# Edits to a minibinder against a Thripinae MD-2-related lipid-recognition protein

Target, an MD-2-related lipid-recognition domain-containing protein: MTAFRFHSIALCVVLACVTYRCSAENATAATPFLSCAEKKDPISVRVGGCTSLPCQLPKGQTASMEVDFEVDQDVEQLDAVVTAYALGVVIDYPLDQKNACFSLTNAECPLDKYEEVTYRLALPVAKTYPSISLAVEIALKDKNKRSMMCYKLNLEVVDAA

Starting minibinder, 85 residues: NEEESKEIKKEAFQLFLNIIANIDGDDEEKEEIKEAFEKFFKKLKGLEDDEKVKKIWKELIENLKNGDSAADVKELFLEMAKKAQ

Backbone model:
Amino acid sequence: MTAFRFHSIALCVVLACVTYRCSAENATAATPFLSCAEKKDPISVRVGGCTSLPCQLPKGQTASMEVDFEVDQDVEQLDAVVTAYALGVVIDYPLDQKNACFSLTNAECPLDKYEEVTYRLALPVAKTYPSISLAVEIALKDKNKRSMMCYKLNLEVVDAA
Amino acid sequence: NEEESKEIKKEAFQLFLNIIANIDGDDEEKEEIKEAFEKFFKKLKGLEDDEKVKKIWKELIENLKNGDSAADVKELFLEMAKKAQ
């Protein structure tokens, strides 16, 4: 009867994860985001500690966010592209992990159409950054440079409390 | 050495943003610097030689630490754009 006990344990673990996830969503409230022109919006964005724009990003800390999106076509790989708009200039921000497939919390590439996927992004905010307002655009792109989803955030780099 | 290249680029962007945020200059001078930066960056993105790109970024970082005037920073980006050809 070993297989029966194994299935019962696995079912309880799955149920507990779903209920805990629903209960834990109160710890990370949704963040308003801006649409990218002519590109697909995410389902929701959650930046830690941010419920209204601009999000305040303390220097020397890591800004973390999760983004839910729906896959609109089968895709083998997604790359993350972050563009910063600061002080009148456009900067392509180099991510430590450009391959977004390694940053999905609930799926693995390749992705199937209609999957609802969560992408996690961590942006270290260096102590040496100036205290400025900026905007960032975040996109997940396939191998043909098409955006699976794209969103913008208004941010403010602030001194640590 | 892909991780080293990313860190160099991050350092260069941080230095550039600090210079623009803090440099004494009128709006025209700051705009000229931004235009020179955009010209440099566009040329650099067109290069396919990753080691050349990395060397150019390292040289930029070193020179930015020495420049304080708007004119010096503008001239630096124009010189660096020539090296990116």

The target site comprised a hydrophobic stretch (Ala86 to Ile91), two aspartates (Asp92, Asp96) flanking Tyr93 and Pro94, and a loop bearing Thr128, Tyr129 and Pro130. Binder helices 1 and 2 lay against it. Below, residues numbered 86 or higher are the target's, and all others the binder's. Structures and effects on binding were computed, not measured. Each trial edited the best design so far, called the parent.

## Trial 1: glutamate 3 to asparagine, lysine 10 to tyrosine

These edits lowered predicted binding, and the variant could not be placed reliably. Asn3 removed a negative charge near Asp96, but losing the Lys10 salt bridge to that aspartate probably mattered more.

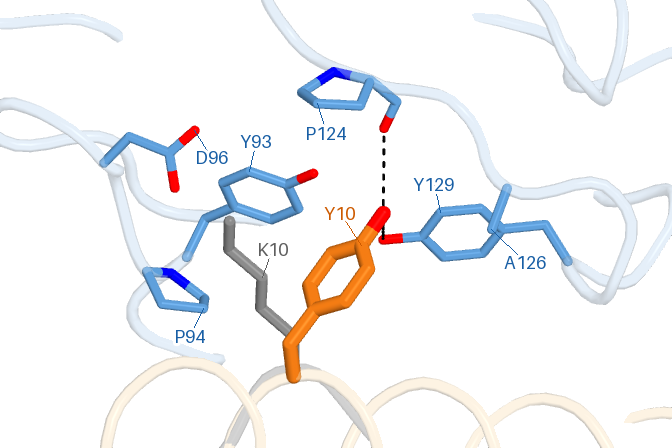
Lysine 10 (gray) to tyrosine (orange), with target residues including Tyr93, Pro94 and Asp96 (blue). The close-ups each come from a single predicted structure, whose polar contacts are dashed; the description keeps to bonds found in a majority of the models.

## Trial 2: lysine 10 to threonine, lysine 45 to glutamate

The pair was predicted to be detrimental to binding. The pose was uncertain, but neither replacement could maintain the parent's salt bridges, Lys10 to Asp96 and Lys45, on helix 2, to Asp92.

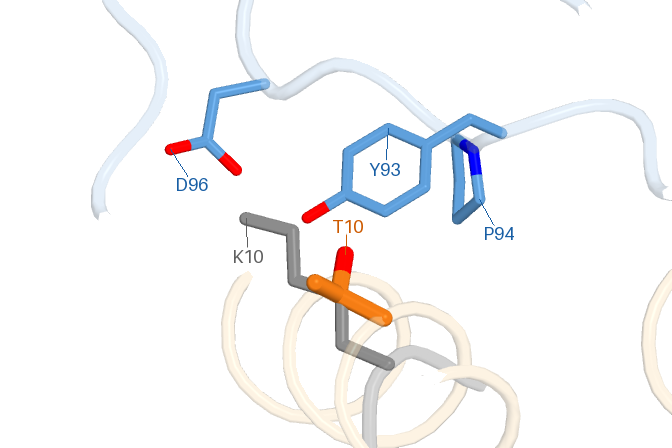
Lysine 10 to threonine, with target Tyr93, Pro94 and Asp96.

## Trial 3: phenylalanine 13 to arginine, glutamate 38 to tyrosine

Modelled recognition was far poorer than in the parent, and no dependable pose emerged. Phe13 had rested on Ile91 and Pro94, whereas Glu38 only grazed the target, suggesting that charge suited this nonpolar patch badly.

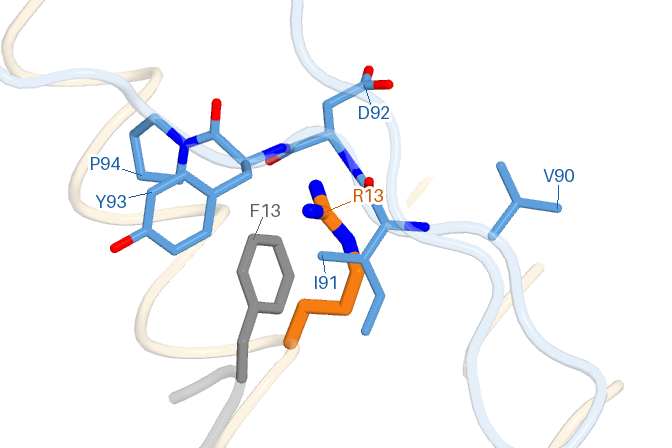
Phenylalanine 13 to arginine, overlaid on the parent's pose, with target Ile91 and Pro94.

## Trial 4: lysine 10 to valine, phenylalanine 41 to aspartate

Compared with the parent, this binder lost predicted affinity. Its placement was unclear, but valine could not pair with Asp96, and Asp41 may have repelled Asp92, which Phe41 had contacted.

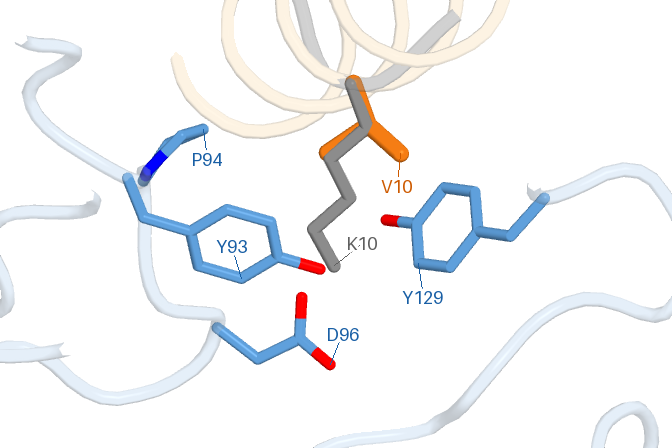
Lysine 10 to valine, with target Tyr93, Pro94 and Asp96.

## Trial 5: glutamine 14 to methionine, lysine 45 to glutamate

Once these edits were made, the computed interaction weakened. Losing the Gln14 hydrogen bond to Thr128 and reversing the charge facing Asp92 were plausible causes, though no reliable structure supported either.

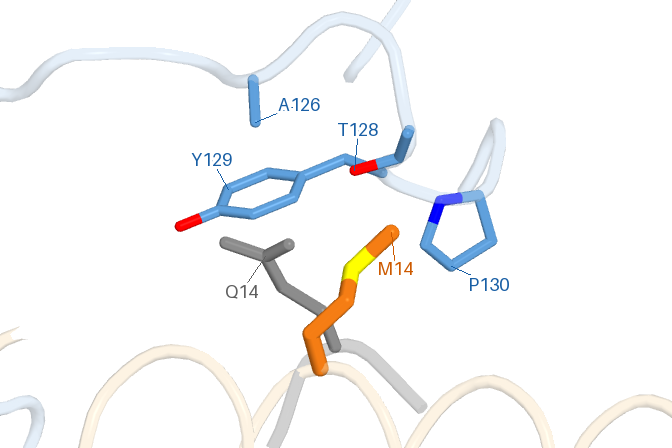
Glutamine 14 to methionine, with target Thr128 and Tyr129.

## Trial 6: lysine 34 to tryptophan, lysine 45 to histidine

These edits rendered the modelled binder less adherent and left its pose unresolved. Helix 2 probably lost two polar anchors: the Lys34 hydrogen bond to the Leu87 backbone and the Lys45 salt bridge.

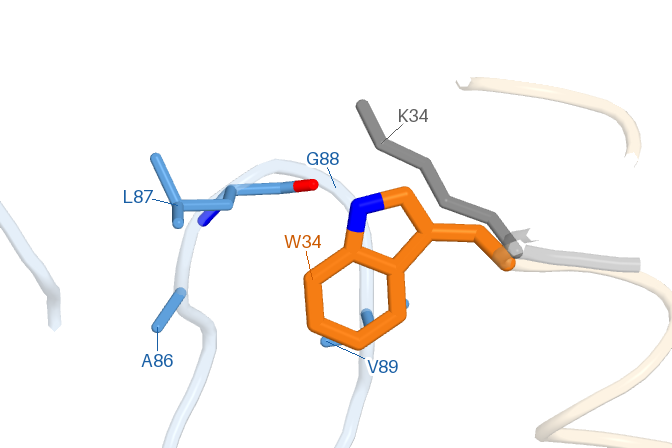
Lysine 34 to tryptophan, overlaid on the parent's pose, with target Leu87 and Val89.

## Trial 7: phenylalanine 13 to histidine, glutamate 38 to lysine

The combination was predicted to be highly detrimental and gave no trustworthy pose. Histidine, though aromatic, may have been too polar for Ile91 and Pro94; the charge reversal at 38 could also have contributed.

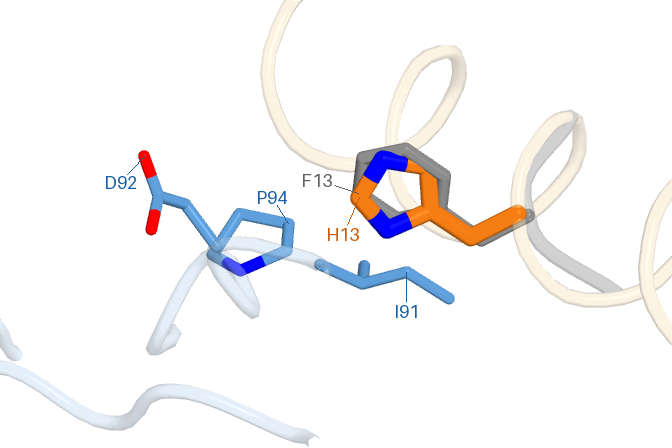
Phenylalanine 13 to histidine, overlaid on the parent's pose, with target Ile91 and Pro94.

## Trial 8: lysine 6 to arginine, phenylalanine 13 to isoleucine

Predicted recognition improved, and both edits were carried forward. Lys6 had hydrogen-bonded to the Leu95 and Asp96 backbones; Arg6 kept the first bond and formed a salt bridge with Asp96. Ile13 preserved hydrophobic contact with Ile91 but left Pro94. Elsewhere, Glu38 engaged Val89 and the Val90 backbone, and Glu3 no longer lay near Asp96. Better charge pairing plausibly helped.

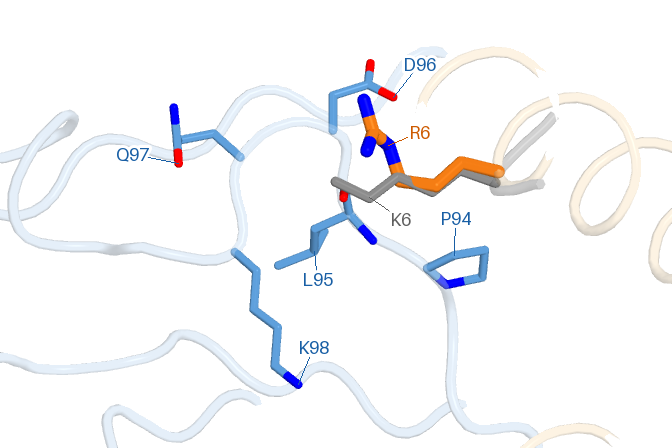
Lysine 6 to arginine, with target Pro94, Leu95 and Asp96.

## Trial 9: arginine 6 to glutamate, lysine 34 to leucine

This binder showed a large loss of predicted affinity and could not be positioned with confidence. Glu6 presumably repelled Asp96, while a leucine side chain could not hydrogen-bond to the Leu87 backbone.

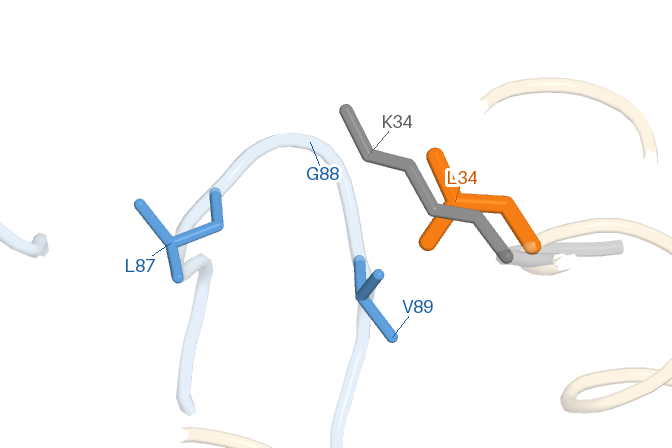
Lysine 34 to leucine, overlaid on the parent's pose, with target Leu87, Gly88 and Val89.

## Trial 10: arginine 6 to histidine, asparagine 18 to phenylalanine

These edits undermined the computed interaction. His6 touched only Pro94, giving up the Asp96 salt bridge, and Phe18 merely brushed Pro130, without asparagine's hydrogen bond to the Thr128 backbone. New packing elsewhere apparently did not compensate.

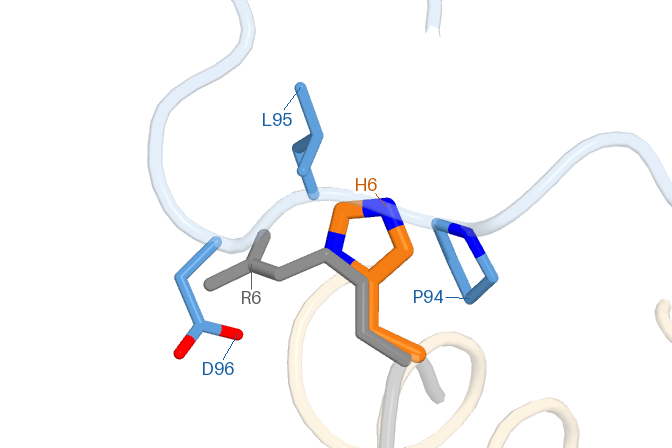
Arginine 6 to histidine, with target Pro94, Leu95 and Asp96.

## Trial 11: glutamine 14 to glutamate, alanine 70 to proline

These edits tightened predicted binding, and both were kept. Glu14 retained glutamine's contacts with Thr128 and Tyr129, and position 70, on helix 4, still had no stable target contact. Leu17 shifted from Ile91 to Leu87 and Ile132, and Ile13 reached Tyr93, but the edited residues' own contacts did not explain the gain.

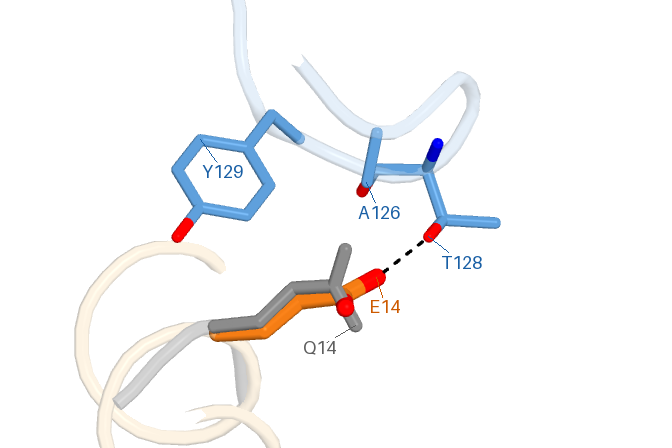
Glutamine 14 to glutamate, with target Ala126, Thr128 and Tyr129.

## Trial 12: asparagine 18 to histidine, glutamate 38 to arginine

The pair was predicted to impair binding severely. His18 stayed against Pro130 but lost the Thr128 backbone hydrogen bond, while Arg38 traded Val89 packing for a bond to the Gly88 backbone. Either change could have been responsible.

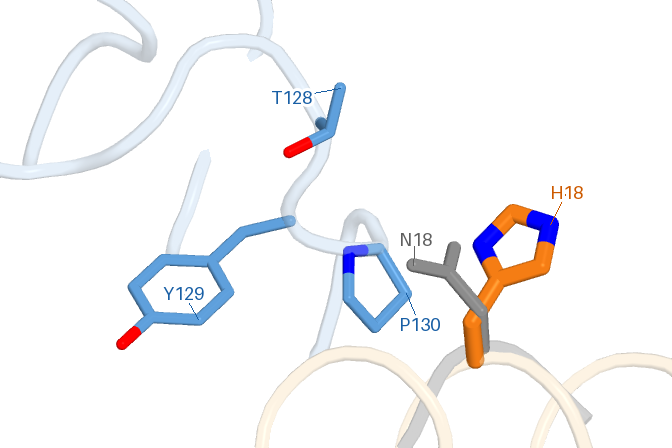
Asparagine 18 to histidine, with target Thr128, Tyr129 and Pro130.

## Trial 13: lysine 10 to arginine, asparagine 18 to isoleucine

Modelled recognition was poorer than in the parent. Arg10 kept lysine's contacts and added a hydrogen bond to the Pro94 backbone. Ile18 touched Thr128 without hydrogen-bonding and left Pro130, making it the likelier liability.

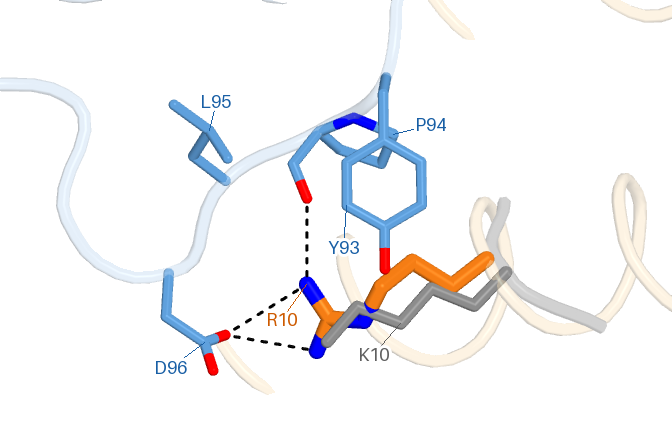
Lysine 10 to arginine, with target Tyr93, Pro94 and Asp96.

## Trial 14: isoleucine 20 to serine, glutamate 38 to aspartate

Predicted affinity fell relative to the parent. Ser20 still met Leu87, presumably with less hydrophobic surface, and the shorter Asp38 no longer reached Val89.

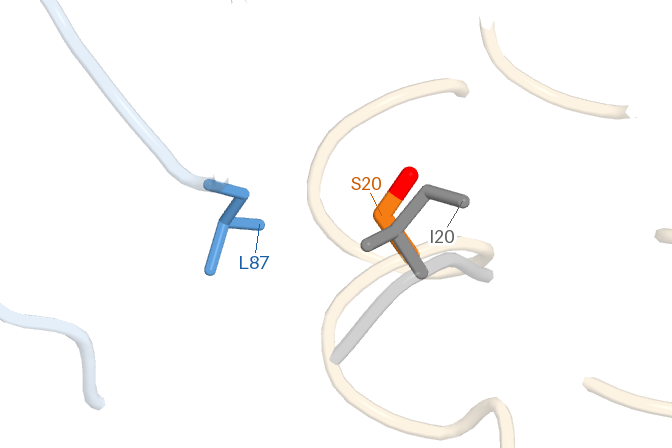
Isoleucine 20 to serine, with target Leu87.

## Trial 15: glutamate 14 to threonine, lysine 34 to histidine

With these edits, the computed interaction weakened greatly. Thr14 remained against Thr128 and Tyr129 but lost the Thr128 hydrogen bond, perhaps for lack of reach. His34 kept lysine's Val89 contact and added a bond to the Val90 backbone, so the contacts pointed tentatively to position 14.

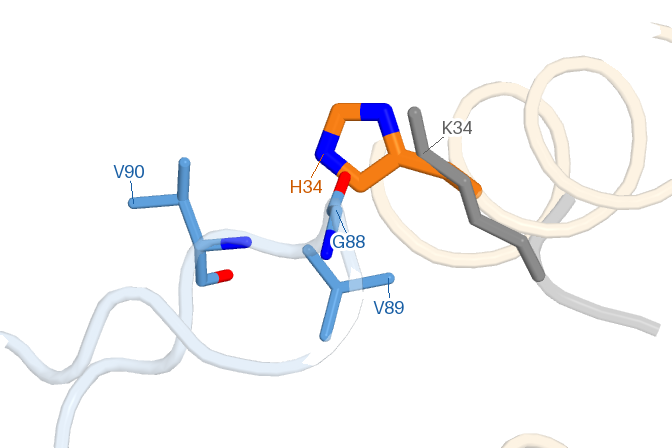
Lysine 34 to histidine, with target Gly88, Val89 and Val90.

## Trial 16: lysine 10 to arginine, lysine 34 to arginine

These edits strengthened predicted binding, and both were retained. Arg10 again added a Pro94 backbone hydrogen bond to its Asp96 salt bridge. Arg34 left Val89 to lie against Gly88 and bond to the Leu87 backbone. Arginine's multiple hydrogen-bond donors probably suited these loops, and the result further implicated Ile18 in trial 13.

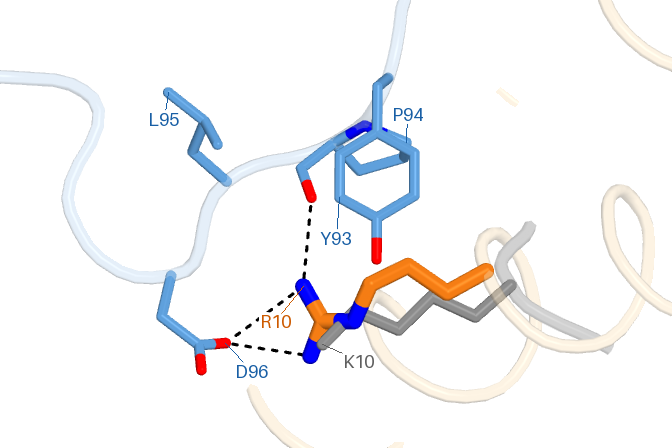
Lysine 10 to arginine, with target Tyr93, Pro94 and Asp96.

## Trial 17: isoleucine 20 to leucine, lysine 45 to arginine

The pair was predicted to be detrimental. Leu20 still contacted Leu87, and Arg45 kept the Asp92 salt bridge but not lysine's packing there. Ile13 lost Tyr93, and Leu17 moved from Leu87 and Ile132 back to Ile91. This repacking may have been costly, although Phe37 gained contacts.

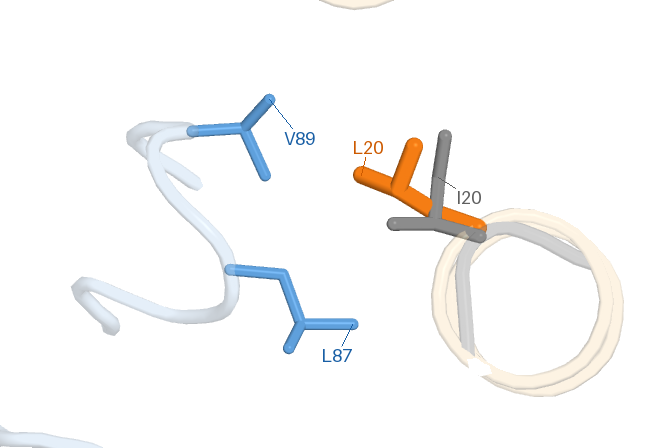
Isoleucine 20 to leucine, with target Leu87 and Val89.

## The resulting design and the target's preferences

The best design came from trial 16: NEEESREIKREAIELFLNIIANIDGDDEEKEEIREAFEKFFKKLKGLEDDEKVKKIWKELIENLKNGDSPADVKELFLEMAKKAQ

It carried Arg6, Arg10, Ile13, Glu14, Arg34 and Pro70. Its interface was confidently modelled, and its predicted binding was far better than the starting design's.

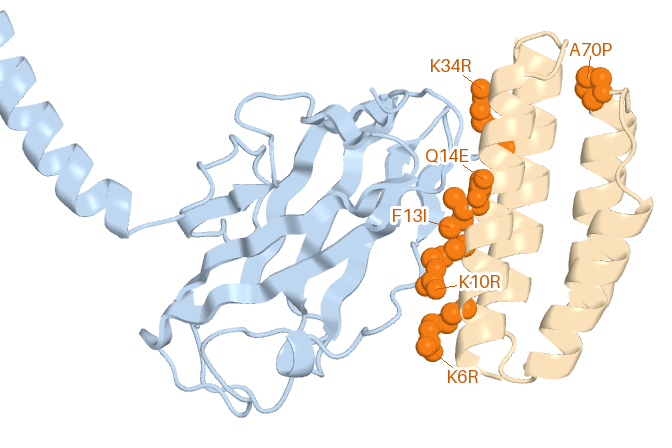
The final complex, with the target pale blue, the binder pale orange and edited side chains as orange spheres.

The predictions favored positive charge facing the target's aspartates: arginines at binder positions 6 and 10 for Asp96, and lysine at 45 for Asp92. They favored a nonpolar face on helix 1 (Ile13 and Ile20, alongside the unedited Phe16 and Leu17) over Leu87, Val89, Ile91 and Pro130. Around it, Glu14 and Asn18 hydrogen-bonded to Thr128, Arg34 bonded to the Leu87 backbone, and Glu38 reached Val89.

The predictions disfavored removing or reversing those positive charges, placing polar residues at 13 or 20, shortening 14 or 38, and replacing Asn18. Because edits always came in pairs, each single-position preference remained an inference.